# Reading a Nanobody Interface on a Helical Surface of a Bacterial Monooxygenase

The target was an antibiotic biosynthesis monooxygenase from Bacillaceae, and the binder was a nanobody. The site posed a mixed chemical problem. Target helices offered a greasy strip, including Ala66, Leu68, Ala69 and Ile77, edged by charged residues: Glu62, Lys65, Glu71 and Lys81. Strand residues Ala85 to Met87 lay to one side. A binder therefore had to cover apolar surface while meeting charges with suitable partners.

All structures and binding changes described here were computed by a model, not measured in an experiment.

Target sequence: MDRFGLFGKLTAKDGYGEQLASILLEASHAMKEVSGCELYVVSAAENEPDAVMVYEVWINEEAHKASLAMEATQNLIMQAKPIIAGMERISTFKPVGGKGL

Starting binder: QVQLQESGGGVVGPGGSLRLACAFSGRTSDVFVMAWFRQTPGEERDFVAAILLDNGYASYGDFVEGRFTITRDNAKNTVNLQMNFLKPEDTADYYCAAVSLGEFYLPEFYWGQGTQVTVSS

Here is the predicted structure of the unmutated complex.
């Protein structure tokens, strides 16, 4: 089965970058309970203080889509929506293996 | 707006079966996932099952343990939850949810009014 990789960037409203990063990090901890999620890494953007990057690996694309209906996603949206200025899906890909997978 | 109506709840003995149905209507073209949640009074809603409308891929909460099956009928705009081997712990209000992509590609949830399932001897 082909793994599904996703690299996204969320941009907070001016001055809310650290709060957004904290919200996404909390979501990453909830992903421990989601068996279809293999990797969920939250990173600060080096030259953009209000941007947060998320790198995800899922067992397949369907598991990722189904996760959007789960409690963790609801909680993330409820907290993040008031402070979000934008979202960009930078890339999707098929992870073939590697350290940490 | 997406409108949802659940049906099929009721009272059943332990080990019994029920089949819930959810009809959805309105602006359904952007809905890509349908889901079931359940809630007992004073608690948060628990994820039960989800199904992708495009290919029927289904996912379940851990407590389901193979006892429930979610299915879809795209021609009728319905989803069903077959619940087998019911336990008293399954007693809850069951809610259907539709998930569409909203602003900034963030999921938006639309909820039904709920249907009660009671498992008692």
């Amino acid at each position: 089965m082909d793994r599904f990789g996703l690299f996204g960037k969320l941009t907070a409203k001016d001055g809310y970058g650290e709060q957004l990063a904290s919200i996404l990090l909390e979501a990453s901890h909830a992903m421990k309970e989601v068996s279809g999620c293999e990797l969920y890494v939250v990173s600060a953007a080096e030259n953009e203080p209000d941007a947060v990057m998320v790198y995800e690996v899922w067992i397949n694309e369907e598991a990722h889509k189904a996760s959007l209906a789960m409690e963790a996603t609801q909680n993330l949206i409820m907290q993040a929506k008031p402070i979000i200025a934008g979202m960009e899906r930078i890339s999707t890909f098929k992870p073939v293996g590697g350290k940490g997978l | 707006q997406v409108q949802l109506q659940e049906s099929g709840g009721g009272v059943v003995g332990p080990g019994g079966s029920l089949r819930l149905a959810c009809a959805f209507s309105g602006r359904t073209s952007d809905v890509f996932v349908m889901a079931w949640f359940r809630q007992t009074p004073g608690e948060e809603r628990d994820f039960v099952a989800a199904i992708l409308l495009d290919n029927g891929y289904a996912s379940y909460g851990d407590f389901v343990e193979g006892r429930f099956t979610i299915t879809r009928d795209n021609a009728k705009n319905t989803v069903n939850l077959q619940m087998n081997f019911l336990k008293p712990e399954d007693t809850a209000d069951y809610y259907c949810a539709a998930v569409s992509l909203g602003e900034f590609y963030l999921p938006e949830f639309y909820w039904g009014q709920g249907t009660q399932v009671t498992v008692s001897s």

Binder residues are numbered sequentially along the chain, not by an antibody scheme. Each variant was built on the current lead, the best design up to that point.

## Alanine 35 to leucine, with proline 107 to isoleucine

The verdict on alanine 35 to leucine with proline 107 to isoleucine was sharply reduced predicted binding, so the starting design remained the current lead. Ala35, in CDR1, had only grazed target Ala69, while Pro107, in CDR3, had rested against target Leu68 and Ile77. The model could not place the variant reliably, so its new contacts are unknown. Isoleucine is also apolar, which suggests that greasiness alone may not replace proline, but the pair leaves the blame unassigned.

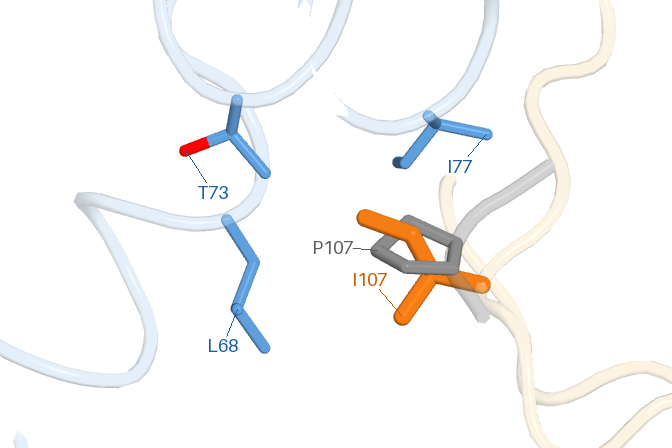
Close-up of proline 107 to isoleucine, with the old side chain in gray, the new one in orange, and target Leu68, Thr73 and Ile77 in blue. In every panel, a dashed line is a polar contact in that particular model; only those that persist from model to model count as bonds in the text.

## Valine 33 to isoleucine, with tyrosine 57 to aspartate

Variant valine 33 to isoleucine with tyrosine 57 to aspartate, modelled against the target: a large loss in affinity. The lead was kept. In CDR1, Val33 had lightly touched target Lys65 and Ala69. In CDR2, Tyr57 had covered target Glu62, Ala63 and Ala66. No dependable placement emerged for either replacement. Aspartate would have given up an aromatic surface and put a negative charge near Glu62, a plausible cost.

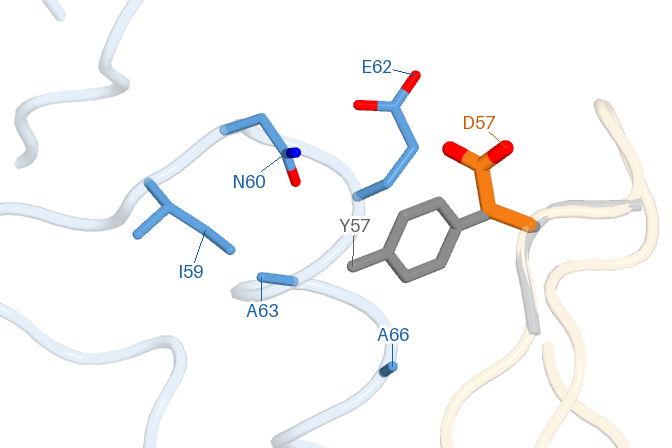
Close-up of tyrosine 57 to aspartate, laid onto the earlier design's pose, with target Ile59, Asn60, Glu62, Ala63 and Ala66.

## Leucine 52 to arginine, with glutamate 108 to isoleucine

For this binder, leucine 52 to arginine with glutamate 108 to isoleucine was predicted to hinder binding severely, and it was not carried forward. Leu52, in CDR2, had lain across target Glu62, Lys65 and Ala66; Glu108, in CDR3, had formed a salt bridge with target Lys81. The variant's pose was too uncertain to read. Arginine would have brought positive charge towards Lys65, and isoleucine could not have paired with Lys81. Either change might have contributed.

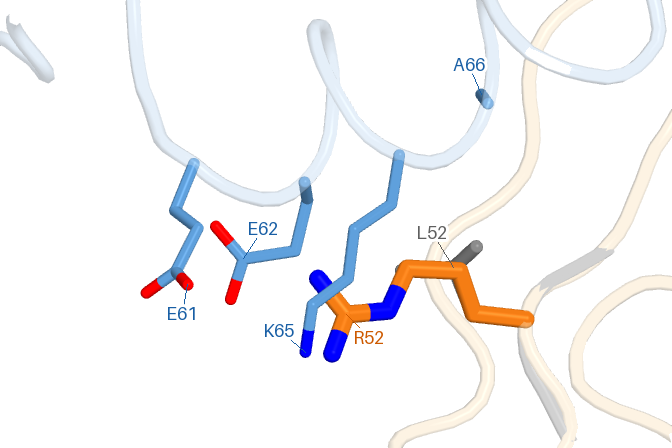
Close-up of leucine 52 to arginine, laid onto the earlier design's pose, with target Glu61, Glu62, Lys65 and Ala66.

## Tyrosine 105 to glutamate

Introduced into the binder, tyrosine 105 to glutamate gave a predicted affinity that was improved, and the variant became the current lead. Position 105, in CDR3, had no lasting contact with the target before or after the mutation. The only recorded gain was elsewhere: the binder's framework Phe37 now met target Met70. These contacts do not explain how the glutamate helped.

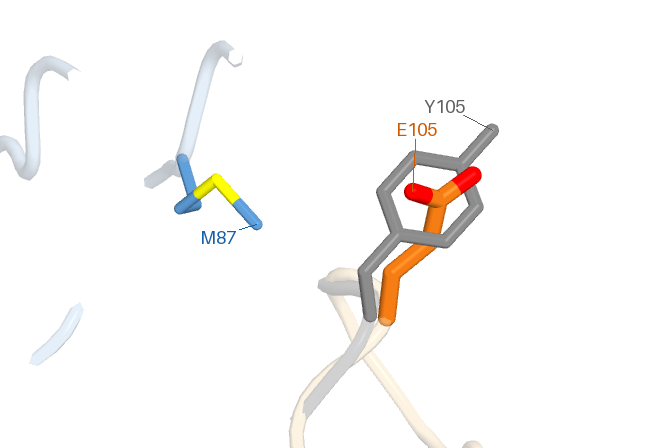
Close-up of tyrosine 105 to glutamate, with target Met87.

## Alanine 35 to serine

Entry: alanine 35 to serine, binder against the target, a predicted regression from the running best. The drop was plain rather than drastic, and alanine was retained. Both side chains made the same slight contact with target Ala69, so the contacts do not account for the loss. Serine's added polar group may have been unwelcome at this CDR1 position, but that is only an inference.

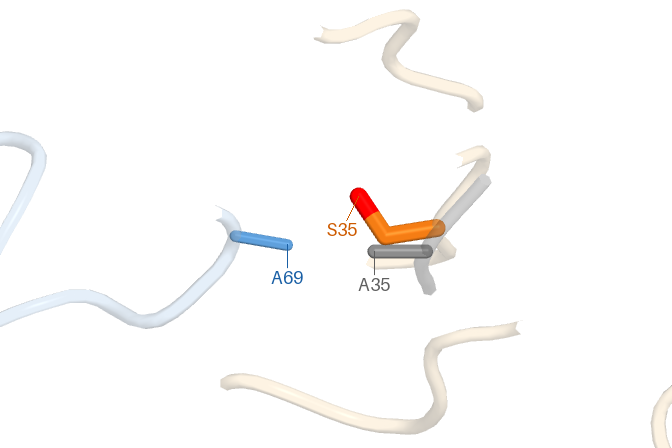
Close-up of alanine 35 to serine, with target Ala69.

## Proline 107 to tyrosine

Proline 107 to tyrosine, within the binding region of the binder, was predicted to disfavor binding strongly, so proline stayed. Tyr107 still reached target Leu68 and Ile77, and the binder's Phe109 newly touched both. Elsewhere, Val33 lost Ala69, Phe104 lost Ile84, and Asp46 was no longer close to the like-charged Glu71. Keeping the local contacts was evidently not enough; the bulkier ring may have disturbed its surroundings.

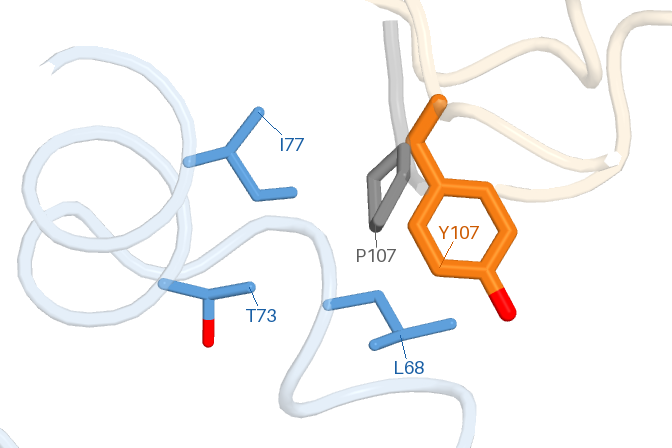
Close-up of proline 107 to tyrosine, with target Leu68, Thr73 and Ile77.

## Tyrosine 57 to asparagine, with proline 107 to phenylalanine

The verdict on tyrosine 57 to asparagine with proline 107 to phenylalanine was greatly reduced predicted binding, and the lead did not change. Tyr57 had covered target Glu62, Ala63 and Ala66, while Pro107 had met Leu68 and Ile77. The replacement contacts could not be modelled with confidence. Asparagine is smaller than tyrosine and lacks its aromatic ring, so lost coverage is one possible reason, though phenylalanine 107 may also have contributed.

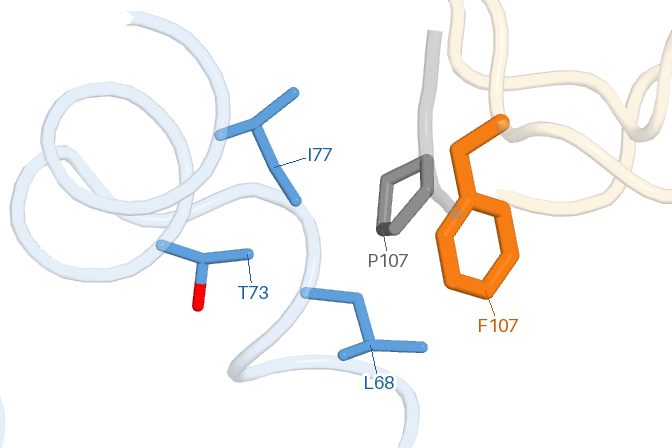
Close-up of proline 107 to phenylalanine, laid onto the earlier design's pose, with target Leu68, Thr73 and Ile77.

## Valine 33 to isoleucine

Variant valine 33 to isoleucine, modelled against the target: essentially no change in affinity. It was not adopted. Val33 touched target Ala69 in the current lead, and Ile33 did the same; the binder's Phe47 also gained Ala69. The two side chains are similar in character, which fits the neutral result. It also makes tyrosine 57 to aspartate the likelier source of the loss in the earlier pair, although that test used a different lead.

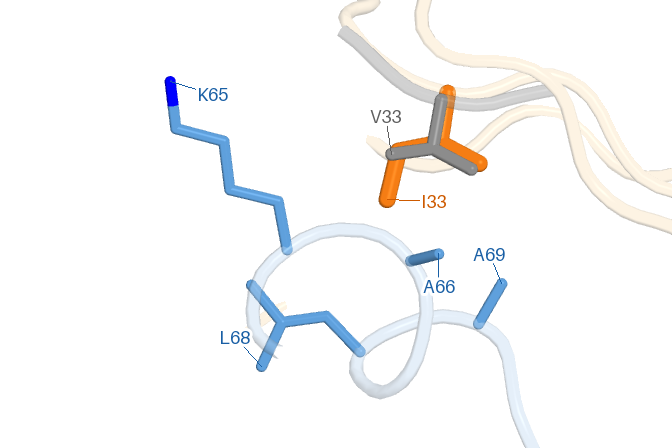
Close-up of valine 33 to isoleucine, with target Lys65, Ala66, Leu68 and Ala69.

## Valine 99 to arginine

For this binder, valine 99 to arginine was predicted to hinder binding greatly, and valine was kept. Val99, in CDR3, had sat against target Ala69. The model gave no reliable position for the arginine. A long, charged side chain is a poor match for the small, apolar partner that valine had met.

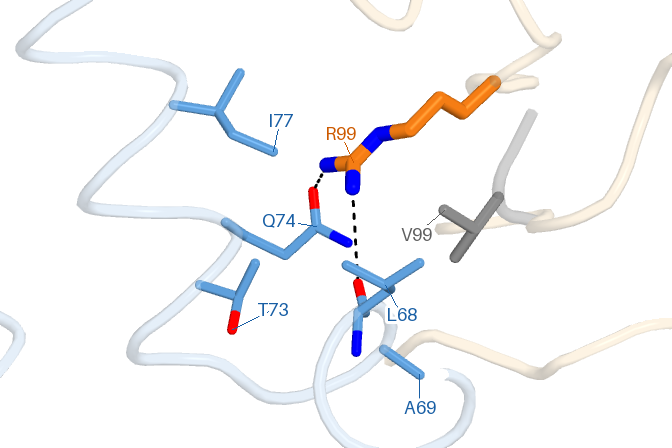
Close-up of valine 99 to arginine, with target Leu68, Ala69, Thr73, Gln74 and Ile77.

## Asparagine 55 to glutamate, with phenylalanine 109 to histidine

Introduced into the binder, asparagine 55 to glutamate with phenylalanine 109 to histidine gave a predicted affinity that was improved; both mutations entered the current lead. In CDR2, Asn55's hydrogen bond to target Glu62 gave way to a Glu55 salt bridge with Lys65. In CDR3, Phe109 had touched Ala69 and Gln74; the His109 side chain hydrogen-bonded to the backbone of Leu68 and lay against Thr73 and Gln74.

The binder's Leu106 also gained Met87, while Asp54 lost its salt bridge with Lys65, Val33 lost Ala69, and Asp46 moved out of close range of Glu71. The new polar pairings suit the site, but the two mutations were never separated.

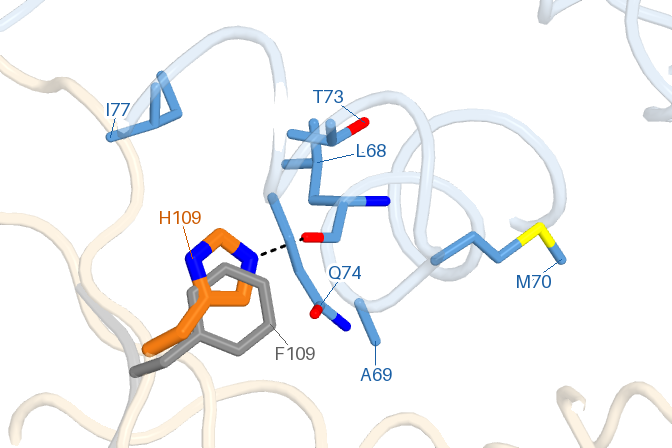
Close-up of phenylalanine 109 to histidine, with target Leu68, Ala69, Met70, Thr73, Gln74 and Ile77.

## Leucine 106 to glycine

Entry: leucine 106 to glycine, binder against the target, a large predicted regression from the running best. Leucine was retained. This CDR3 residue had covered target Ile77 and Met87, and the variant had no trustworthy pose. Glycine has no side chain to cover those apolar partners, which probably explains much of the loss.

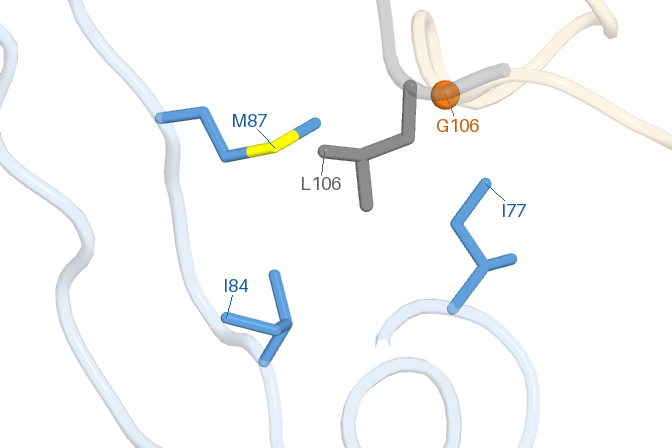
Close-up of leucine 106 to glycine, with target Ile77, Ile84 and Met87.

## Alanine 58 to threonine, with serine 59 to leucine

Alanine 58 to threonine with serine 59 to leucine, within the binding region of the binder, was predicted to favor binding, and the pair joined the current lead. Position 58, in CDR2, had no steady target contact in either form. Next to it, Ser59 had only brushed target Ala66 and Met70, whereas Leu59 settled firmly against both. The binder's Phe37 also gained Gln74, and Pro107 gained Thr73. Leucine's larger apolar surface is a sensible explanation, though threonine's share is unknown.

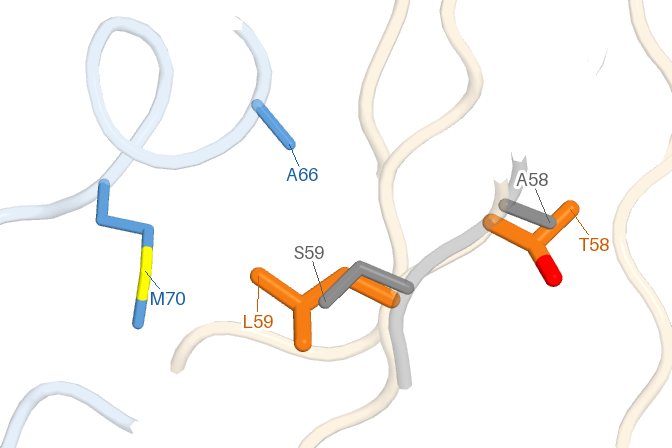
Close-up of serine 59 to leucine and alanine 58 to threonine, with target Ala66 and Met70.

## Valine 99 to tyrosine

The verdict on valine 99 to tyrosine was severely reduced predicted binding, so valine remained. Val99 had met target Ala69, but the tyrosine could not be placed with confidence. Unlike arginine, tyrosine is uncharged; what the two share is size, which suggests that there was little room here.

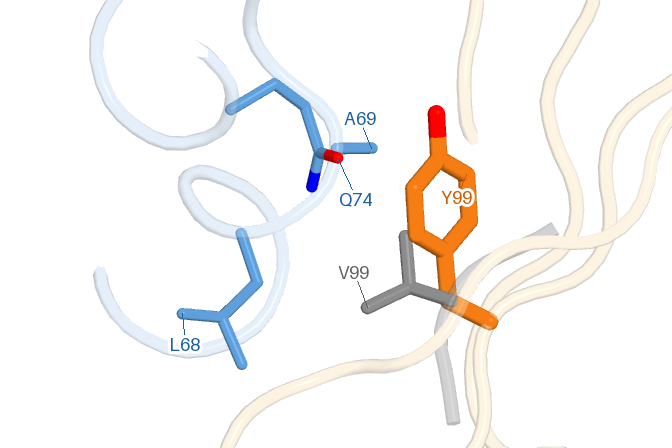
Close-up of valine 99 to tyrosine, with target Leu68, Ala69 and Gln74.

## Valine 99 to threonine, with serine 100 to threonine

Variant valine 99 to threonine with serine 100 to threonine, modelled against the target: no meaningful change in affinity. The lead stood. Thr99 met target Leu68 instead of Ala69, and position 100, also in CDR3, lacked a steady target contact throughout. Threonine is close to valine in size, which may be why it was tolerated.

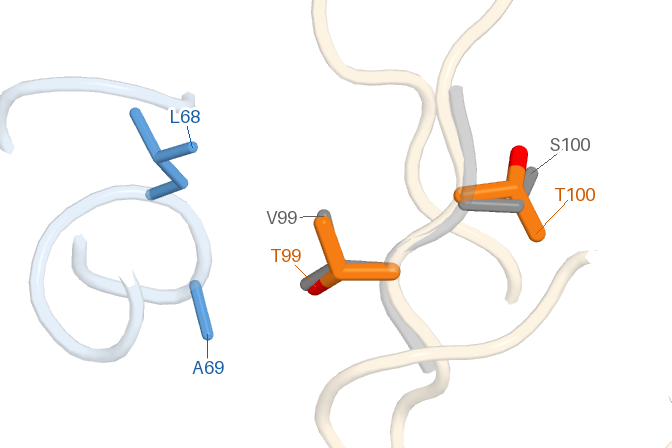
Close-up of valine 99 to threonine and serine 100 to threonine, with target Leu68 and Ala69.

## Proline 107 to leucine

For this binder, proline 107 to leucine was predicted to hinder binding badly, and it was rejected. Leu107 kept target Leu68 and Ile77 but lost Thr73. Elsewhere, Phe37 lost Gln74, and Phe104 lost Ile84 and Ala85. Leucine is apolar too, so proline's rigidity may matter here as much as its greasy surface.

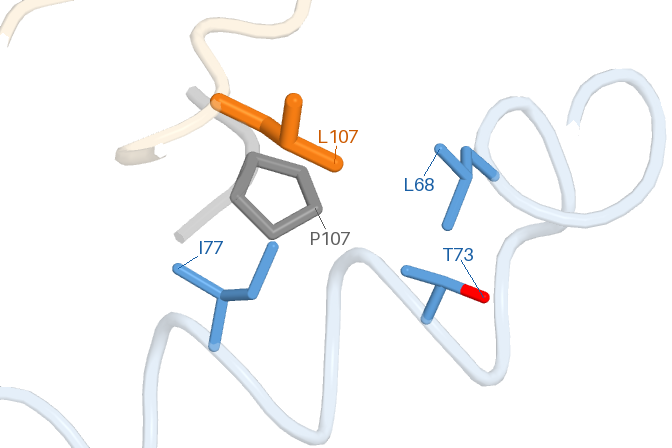
Close-up of proline 107 to leucine, with target Leu68, Thr73 and Ile77.

## Proline 107 to threonine, with histidine 109 to tyrosine

Introduced into the binder, proline 107 to threonine with histidine 109 to tyrosine gave a predicted affinity that was heavily compromised; neither mutation was kept. Thr107 retained target Leu68 but lost Thr73 and Ile77. The Tyr109 side chain still hydrogen-bonded to the backbone of Leu68 and touched Gln74, exchanging Thr73 for Ile77. The binder's Leu106 gained Lys81, while Phe37 lost Met70 and Gln74. The reduced apolar contact at 107 is a likely factor, but the pair cannot be untangled.

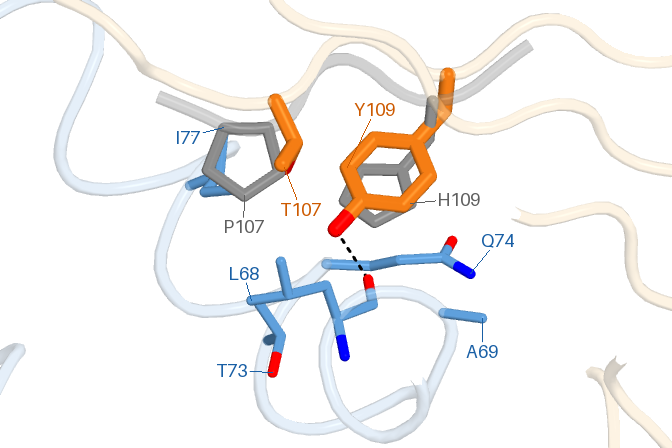
Close-up of histidine 109 to tyrosine and proline 107 to threonine, with target Leu68, Ala69, Thr73, Gln74 and Ile77.

## Methionine 34 to valine, with valine 99 to threonine

Entry: methionine 34 to valine with valine 99 to threonine, binder against the target, predicted to be no real change from the running best. The lead was left alone. Position 34, in CDR1, had no steady target contact before or after. Thr99 only skimmed Leu68 and Ala69, Phe37 lost Met70 and Gln74, and Leu59 lost Ala66. Those losses would suggest weaker binding, so the contacts do not explain the neutral prediction.

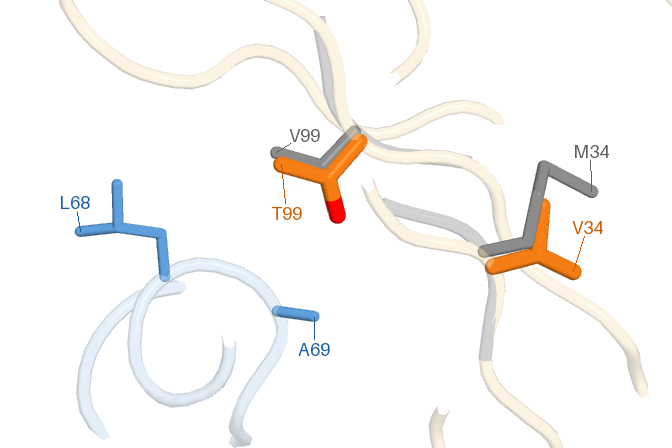
Close-up of valine 99 to threonine and methionine 34 to valine, with target Leu68 and Ala69.

## The final design

The overall best was the lead formed when Thr58 and Leu59 were added to Glu55, Glu105 and His109. Its predicted binding was far stronger than that of the starting design.

Final binder: QVQLQESGGGVVGPGGSLRLACAFSGRTSDVFVMAWFRQTPGEERDFVAAILLDEGYTLYGDFVEGRFTITRDNAKNTVNLQMNFLKPEDTADYYCAAVSLGEFELPEHYWGQGTQVTVSS

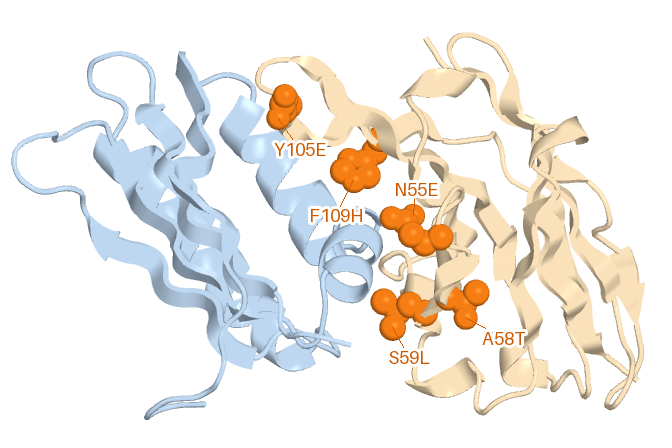
The whole final complex, with the target in pale blue, the binder in pale orange, and the side chains that differ from the start shown as orange spheres.

## What this target wants from a binder

The predictions favored apolar cover over the helical strip, with charges placed at its edges. In CDR3, position 107 called for proline: tyrosine and leucine each failed alone, and isoleucine, phenylalanine and threonine failed in pairs. Position 106 needed a side chain with apolar reach, such as leucine, to cover target Ile77 and Met87. Position 99 needed something compact; valine served and threonine was tolerated in pairs, but arginine and tyrosine were not.

In CDR2, leucine at 59 suited target Ala66 and Met70, though its gain came together with Thr58. Tyrosine at 57 appeared valuable against Glu62, Ala63 and Ala66, on evidence from paired mutations only. Leu52 and the Glu108 partnership with Lys81 also seemed worth preserving, but they were only tested together. In CDR1, alanine at 35 was preferable to serine, while valine and isoleucine were interchangeable at 33.

Glutamate at 55, facing target Lys65, and histidine at 109, bonding to the Leu68 backbone, arrived as a favorable pair whose shares remain unknown. Glutamate at 105 helped on its own, without a contact to explain it. The main things to avoid were bulk at 99, loss of side-chain cover at 106, and any tested substitute for proline at 107.